# Substitutions in a nanobody against a fish UPAR/Ly6 protein

The surface covered by the starting nanobody combined proline-rich loops, strands bearing hydrophobic and basic side chains, and a short helix with exposed leucines. It belonged to a UPAR/Ly6 domain-containing protein from ray-finned fish (Actinopterygii). Every structure and binding outcome here was predicted by computer, not measured.

Target sequence: MKVACFSLLLLLACSFGEALKCNNCIVKGCRNTVETCRPDFDACISAIFLPPAPPLFFRRCINKSDCLLLAGTPVINAQCCYTDRCN

Starting nanobody: EVQLLESGGGEVQPGGSLRLSCAASGFTVSDYIMSWYRQAPGKQREWVSTIYPKGDINYAESVKGRFTISRDNAKNTLYLQMSSLRAEDTAVYYCAKINISGGYRGEPKLSWGQGTLVTVKP

Co-folded model of the target and the binder:
């Protein structure tokens, strides 16, 4: 009984999987660090703002739908990817 | 709390005009890159126009010369003046906020309103 409950609990914990990890670089002069994404952030982004915006560069966790919309917008040159540290 | 409320949609005949409004609260419109997007039935959401904090403006090629983006900083409101409307302009129109001020703080996401429907009848 108790062993079966512990085994089921371990299986439930394993089924939640690991959170996505992305490179993080959002400040001037940054070195890349690893960001563990919140559950609602299911993509990594690597991007630079395009003129007339200042050419700010960043890498971080992001929501997938927002990443795809940013990649389709000429305000920013963005690439989206979906595996650990792919950016 | 950031909120965006689109209004001004409706039914119009081809060649007609509409003015969309996006009332913003929780932030100052002129501090951010503000954009209009639209989503036609069965299609992906697509970019329409952008106004930058310093006043620069860009348009999608399909709307250039027909649509005008603007803002009223006193009312904290973004506008899209649409003229020479075509059936292809039928969509739900969304106002969006993009953060550019002083580099990014917090979460890199787009803030959206509920949208306003524009229908151009044949």
């Amino acid at each position: 009984m108790k062993v079966a409950c512990f085994s089921l609990l371990l299986l439930l914990a394993c089924s939640f999987g690991e959170a996505l990890k992305c490179n993080n670089c959002i400040v001037k002069g940054c070195r890349n660090t690893v960001e563990t994404c919140r559950p609602d952030f299911d993509a990594c982004i690597s991007a630079i703002f395009l003129p007339p915006a200042p050419p700010l560069f960043f890498r971080r966790c992001i929501n997938k739908s927002d990443c795809l919309l940013l990649a389709g917008t000429p305000v920013i040159n963005a690439q989206c990817c979906y595996t650990d540290r792919c950016n | 709390e950031v909120q965006l409320l689109e209004s001004g949609g409706g039914e119009v005949q081809p060649g007609g005009s509409l003015r969309l409004s996006c009332a913003a609260s929780g932030f100052t419109v002129s501090d951010y890159i503000m954009s209009w997007y639209r989503q036609a039935p069965g299609k992906q959401r697509e970019w329409v126009s952008t106004i930058y904090p310093k006043g620069d403006i860009n348009y999608a090629e399909s709307v250039k010369g027909r649509f005008t983006i603007s803002r009223d900083n006193a009312k904290n409101t973004l506008y899209l003046q649409m003229s020479s409307l075509r059936a292809e302009d039928t969509a739900v129109y969304y106002c969006a906020k993009i953060n550019i001020s002083g580099g990014y703080r917090g979460e890199p996401k787009l803030s959206w309103g509920q949208g306003t429907l524009v229908t151009v009848k044949p």

Initially, the binder's Ile33 and Tyr52 lay against a target patch including Phe49, Pro52 and Val75. Its third binding loop, CDR3, reached target Arg38, Arg60, Ile62 and the helix around Leu69. Each mutant was compared with the baseline, the best design up to that point.

## Isoleucine 33 to leucine, tyrosine 52 to methionine

The mutant with Leu33 in CDR1 and Met52 in CDR2 was predicted to bind worse and was dropped. Ile33 had touched target Phe49 and Val75, and Tyr52 target Pro52, Ala53 and Val75. The mutant could not be placed reliably, leaving the cause unknown.

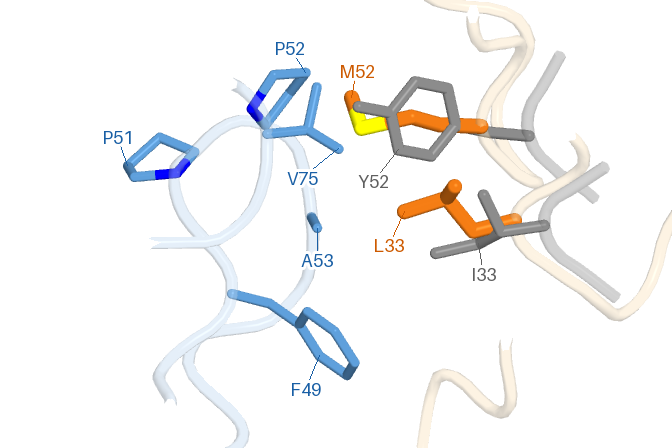
Isoleucine 33 to leucine and tyrosine 52 to methionine (old side chains gray, new orange), with target Phe49, Pro52 and Val75 (blue). These views use one predicted model apiece and draw its polar contacts as dashes; the text counts only contacts that most of the models share.

## Tyrosine 52 to leucine, lysine 109 to valine

With Leu52 and CDR3's Val109, predicted affinity rose, and both entered the baseline. Position 52 traded its earlier partners for target Pro54. Lys109 had only grazed target Asp66, whereas valine packed against Arg60 and Ile62.

The binder shifted: its Asn99 gained a backbone hydrogen bond to target Arg60, while its Glu107 lost a salt bridge to target Arg38. Better hydrophobic packing may have outweighed that loss, though neither substitution could be credited alone.

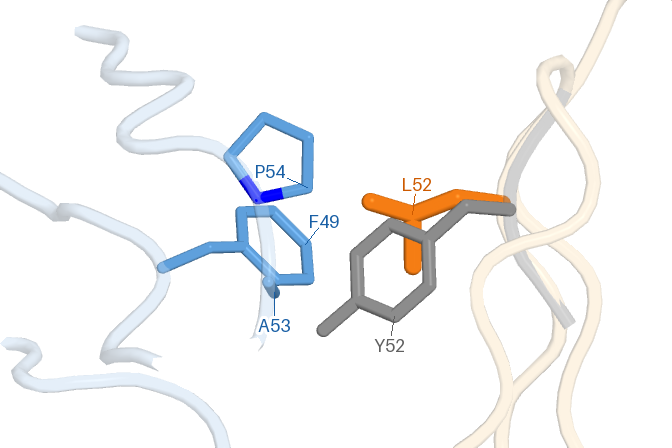
Tyrosine 52 to leucine near target Phe49, Ala53 and Pro54, with the old binder superimposed on the new pose.

## Valine 109 to proline

Proline at 109 was expected to hurt, so valine stayed. It retained target Arg60 and Ile62 and added Leu70, but binder Ile33, Trp47 and Asp56 lost target Leu56, Val75 and Pro54, respectively. Proline's constrained backbone may have disturbed the wider fit.

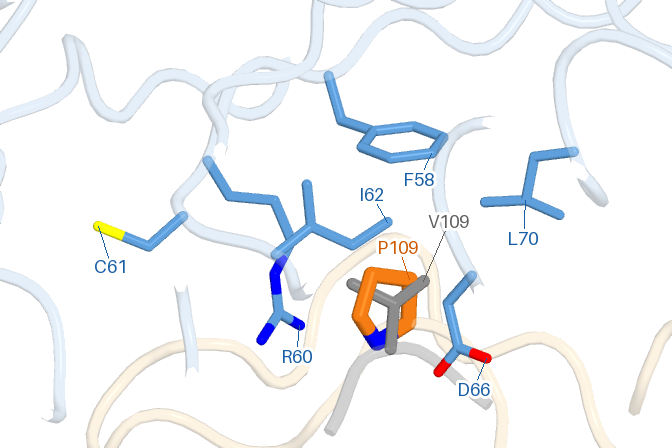
Valine 109 to proline, with target Arg60, Ile62 and Leu70.

## Leucine 110 to tyrosine

Tyrosine at CDR3 position 110 left predicted affinity about level and was not adopted. Leucine had packed against target Asp66 and Leu70, with a backbone hydrogen bond to Asp66. Tyrosine lost the bond but extended the packing to target Leu69, perhaps an even trade.

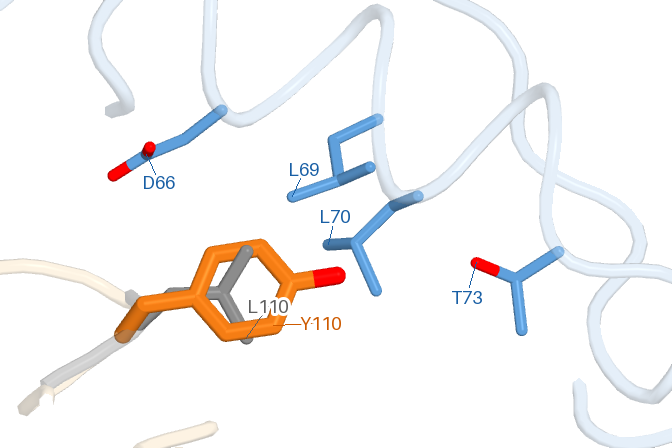
Leucine 110 to tyrosine beside target Asp66, Leu69 and Leu70.

## Asparagine 58 to tyrosine, valine 109 to proline

The mutant pairing Tyr58 with Pro109 was expected to be a much weaker binder and was discarded. CDR2's Asn58 had touched target Val75; tyrosine added Pro52 and a hydrogen bond to the Ala53 backbone. Pro109 added target Phe41, but the distant losses seen with proline alone recurred. Local gains evidently did not compensate.

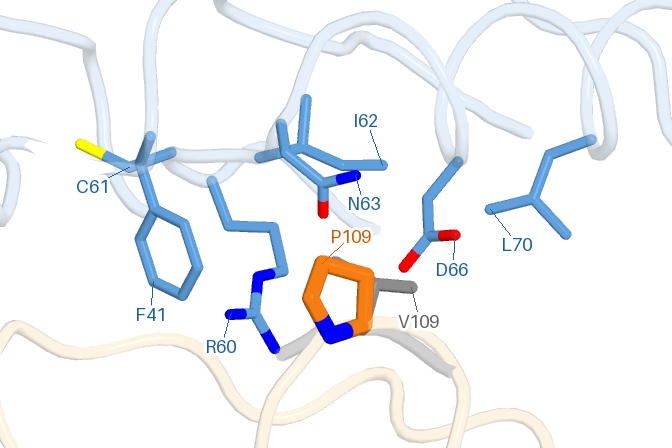
Valine 109 to proline among target Phe41, Arg60 and Ile62.

## Serine 101 to lysine, glycine 102 to aspartate

Predicted affinity fell with Lys101 and Asp102 in CDR3, and the baseline stood. Ser101 had rested on target Ile26 and Gly102 had brushed target Arg60, but neither replacement held a stable contact. Lost packing or lost glycine flexibility could have contributed.

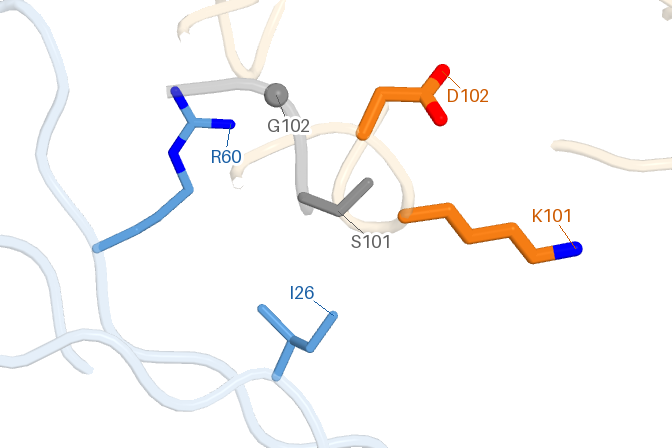
Serine 101 to lysine and glycine 102 to aspartate, with target Ile26 and Arg60.

## Glycine 103 to histidine

The His103 mutant was predicted to bind about as well as the baseline, which kept glycine. That CDR3 glycine had scarcely reached target Glu35 and Arg60. Histidine packed against target Asn24 and Glu35 and hydrogen-bonded to Asn24. Such polar contacts replace interactions with water, which may explain the lack of benefit.

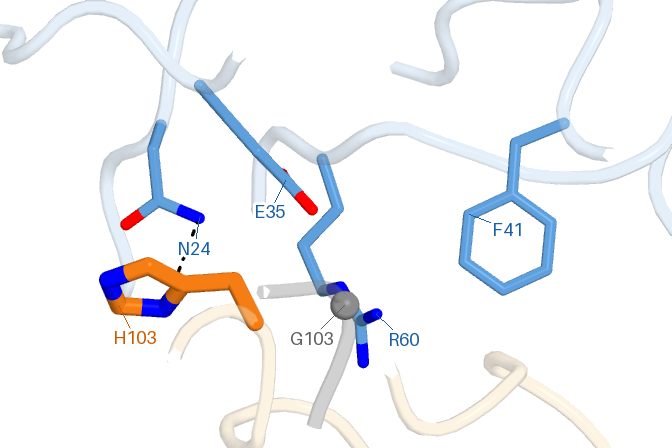
Glycine 103 to histidine near target Asn24, Glu35 and Arg60.

## Leucine 110 to lysine

Lysine at 110 made the nanobody far less likely to bind, by the model, so leucine remained. Leucine's contacts with target Asp66 and Leu70 vanished, and lysine found no lasting partner. Despite its aspartate, this helix seemed to favor hydrophobic packing over a complementary charge.

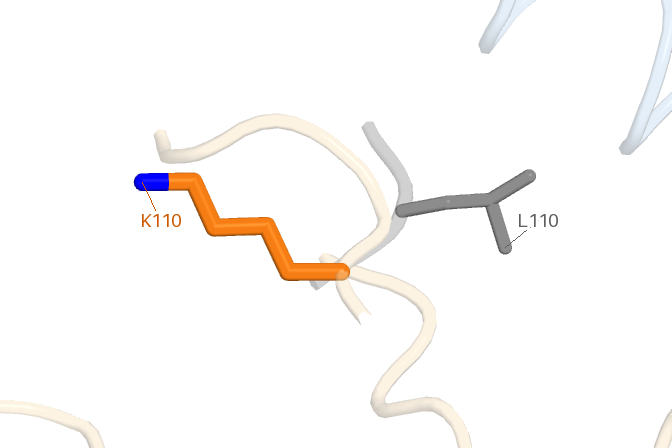
Leucine 110 to lysine, with the old binder overlaid on the new pose and no target residue near enough to draw.

## Leucine 52 to lysine, tyrosine 104 to leucine

Together, Lys52 and Leu104 were expected to make little difference, and neither was kept. Position 52 left target Pro54 for Phe49 and a hydrogen bond to the Leu50 backbone. In CDR3, Leu104 leaned on target Glu35, which tyrosine had only skimmed. These gains may have offset losses such as binder Ser101's contact with target Ile26.

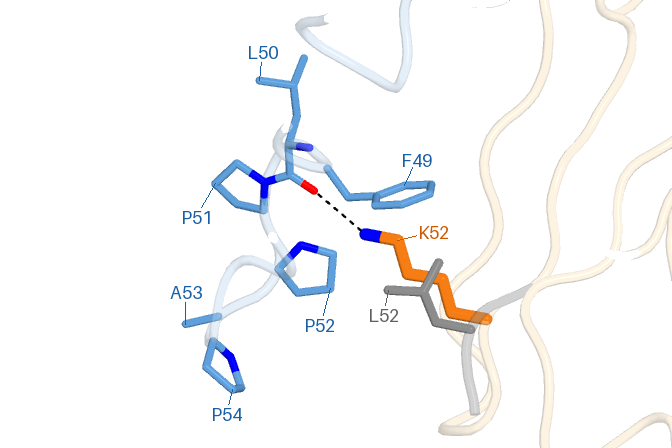
Leucine 52 to lysine beside target Phe49, Leu50 and Pro54.

## Aspartate 56 to leucine, leucine 110 to arginine

Combining Leu56 in CDR2 with Arg110 sent predicted affinity sharply down, and the baseline held. The original residues had touched target Pro54 and the helix, respectively. No dependable pose emerged to explain the result, although it resembled that of lysine at 110.

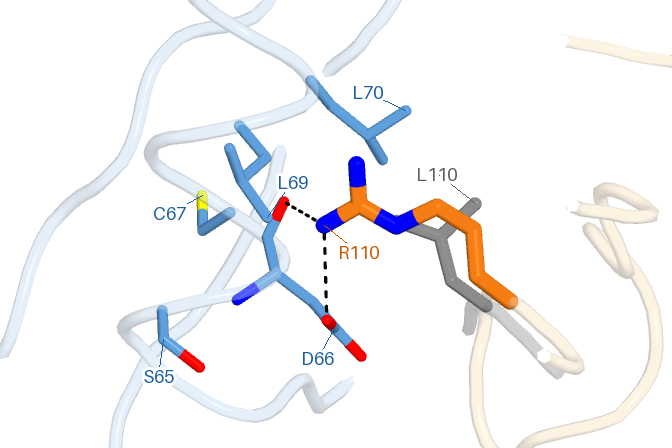
Leucine 110 to arginine, with target Asp66, Leu69 and Leu70.

## Tyrosine 104 to aspartate

The Asp104 mutant was expected to be a stronger binder and became the baseline. Tyrosine had made marginal contact with target Glu35, and aspartate had no steady partner, so direct contacts did not explain the gain. Nearby, binder Ser101 exchanged packing against target Ile26 for a backbone hydrogen bond to Arg60, suggesting an effect on loop shape.

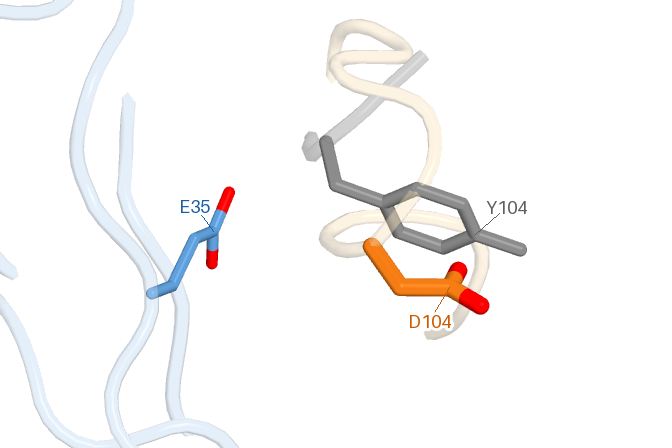
Tyrosine 104 to aspartate, with target Glu35.

## Glutamate 107 to lysine

Lysine at CDR3 position 107 was expected to hurt and was set aside. Both residues made a backbone hydrogen bond to target Arg60, but binder Ser101 lost its own as other bonds formed along the loop. A positive charge may have been unwelcome near target Arg38 and Arg60.

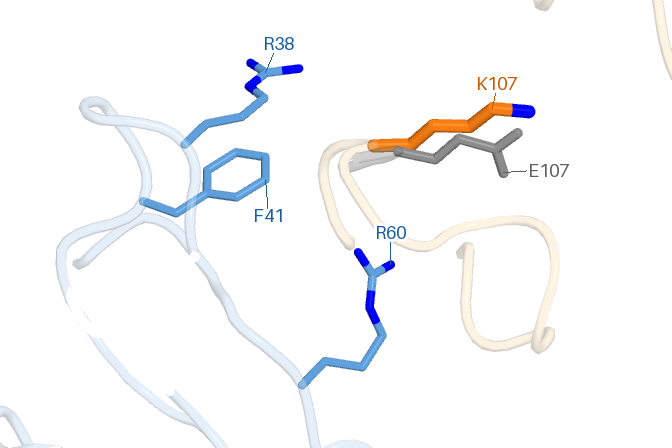
Glutamate 107 to lysine near target Arg38, Phe41 and Arg60.

## Valine 109 to leucine

The Leu109 mutant was predicted to bind worse, so valine was retained. In this baseline, valine touched target Phe58, Arg60 and Ile62; leucine swapped Arg60 for Leu70. The binder moved, its Leu52 and Asp56 leaving target Pro54 for Pro52. The longer side chain may have fitted this space poorly.

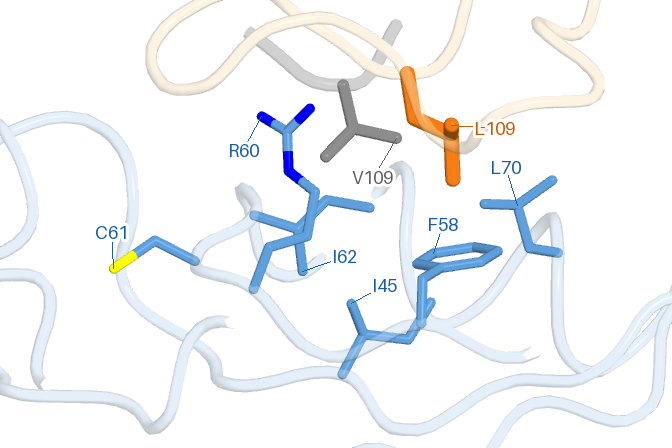
Valine 109 to leucine among target Phe58, Arg60, Ile62 and Leu70.

## Serine 101 to tyrosine, leucine 110 to lysine

With Tyr101 and Lys110, predicted affinity fell steeply, and the pair was rejected. In a shifted pose, tyrosine packed against target Ile26 and Leu56 but lacked serine's backbone bond to Arg60. Lysine again lost the helix, which could have accounted for much of the decline, given its effect alone.

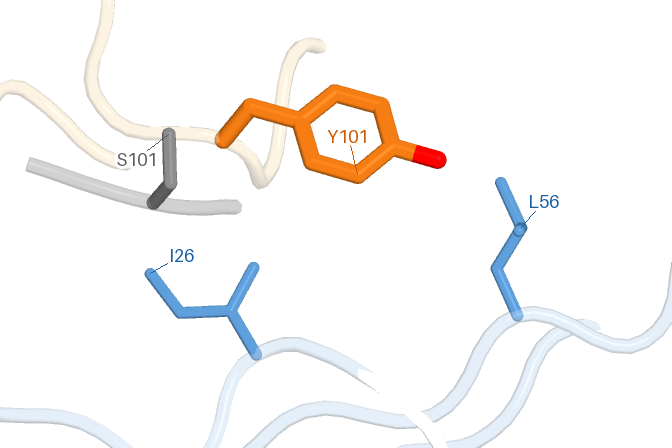
Serine 101 to tyrosine beside target Ile26 and Leu56.

## Isoleucine 100 to tryptophan, glutamate 107 to aspartate

The mutant carrying Trp100 and Asp107 in CDR3 was less likely to bind, by the model, and went no further. Isoleucine had touched target Phe58, and tryptophan added Phe49 and Leu56. Asp107 preserved the backbone bond to target Arg60. However, binder Trp47 lost target Val75, and binder Leu52 and Asp56 lost target Pro54, possibly displaced by the added bulk.

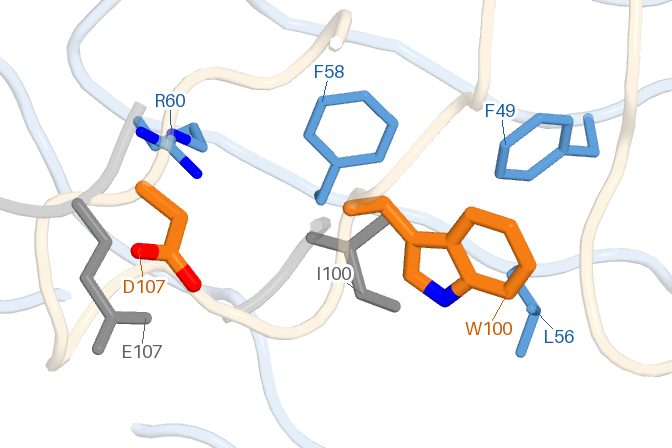
Isoleucine 100 to tryptophan and glutamate 107 to aspartate, with target Phe49, Leu56, Phe58 and Arg60.

## Serine 101 to threonine, glycine 103 to aspartate

Thr101 with Asp103 was expected to give a weaker binder, leaving the baseline unchanged. Threonine merely brushed target Ile26 and lacked serine's backbone bond to Arg60. Aspartate lost glycine's faint contacts with target Asn24, Glu35 and Arg60. Either substitution might have unsettled the loop.

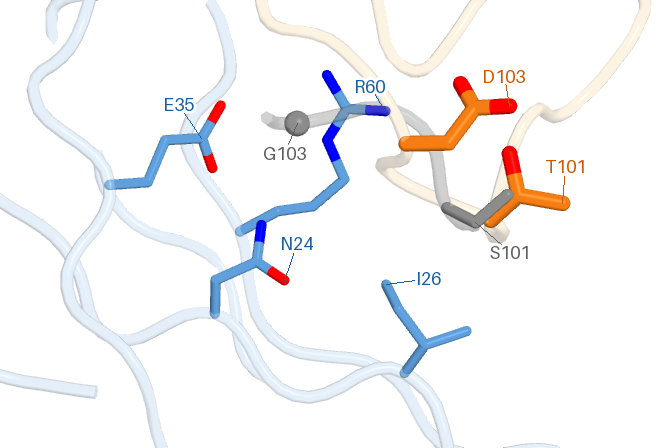
Serine 101 to threonine and glycine 103 to aspartate, with target Asn24, Ile26, Glu35 and Arg60.

## What the predictions favored

The best design carried tyrosine 52 to leucine, tyrosine 104 to aspartate and lysine 109 to valine. It was predicted to bind far better than the starting nanobody, with moderate confidence in the modelled interface.

Final nanobody: EVQLLESGGGEVQPGGSLRLSCAASGFTVSDYIMSWYRQAPGKQREWVSTILPKGDINYAESVKGRFTISRDNAKNTLYLQMSSLRAEDTAVYYCAKINISGGDRGEPVLSWGQGTLVTVKP

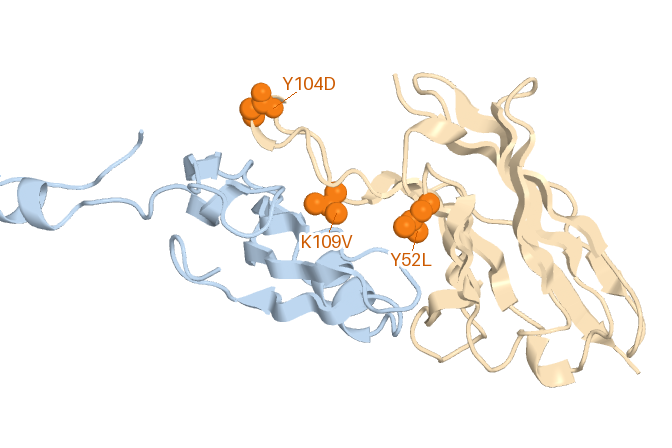
The final complex, with the target pale blue, the binder pale orange and the substituted side chains as orange spheres.

The predictions favored well-fitted hydrophobic side chains at the end of CDR3. Compact Val109 suited target Phe58, Arg60 and Ile62 better than leucine or proline did. Against the helix, binder position 110 accepted leucine or tyrosine, while every mutant with a positive charge there fared far worse.

Binder Asn99, Ser101 and Glu107 held target Arg60 through backbone hydrogen bonds. In this stretch, the predictions preferred aspartate to tyrosine at 104 and glutamate to lysine at 107. Keeping serine at 101 also looked prudent, although it was never changed alone.

Across the interface, binder Ile33, Trp47 and Leu52 supplied hydrophobic packing against target Phe49, Val75 and Pro54, respectively, though lysine at 52 was tolerated in one pairing. Many mutants with lower predicted affinity pulled binder Trp47 off target Val75 and binder Asp56 off target Pro54. The predictions thus argued against bulky or rigid replacements that gained local contacts at the expense of this overall fit.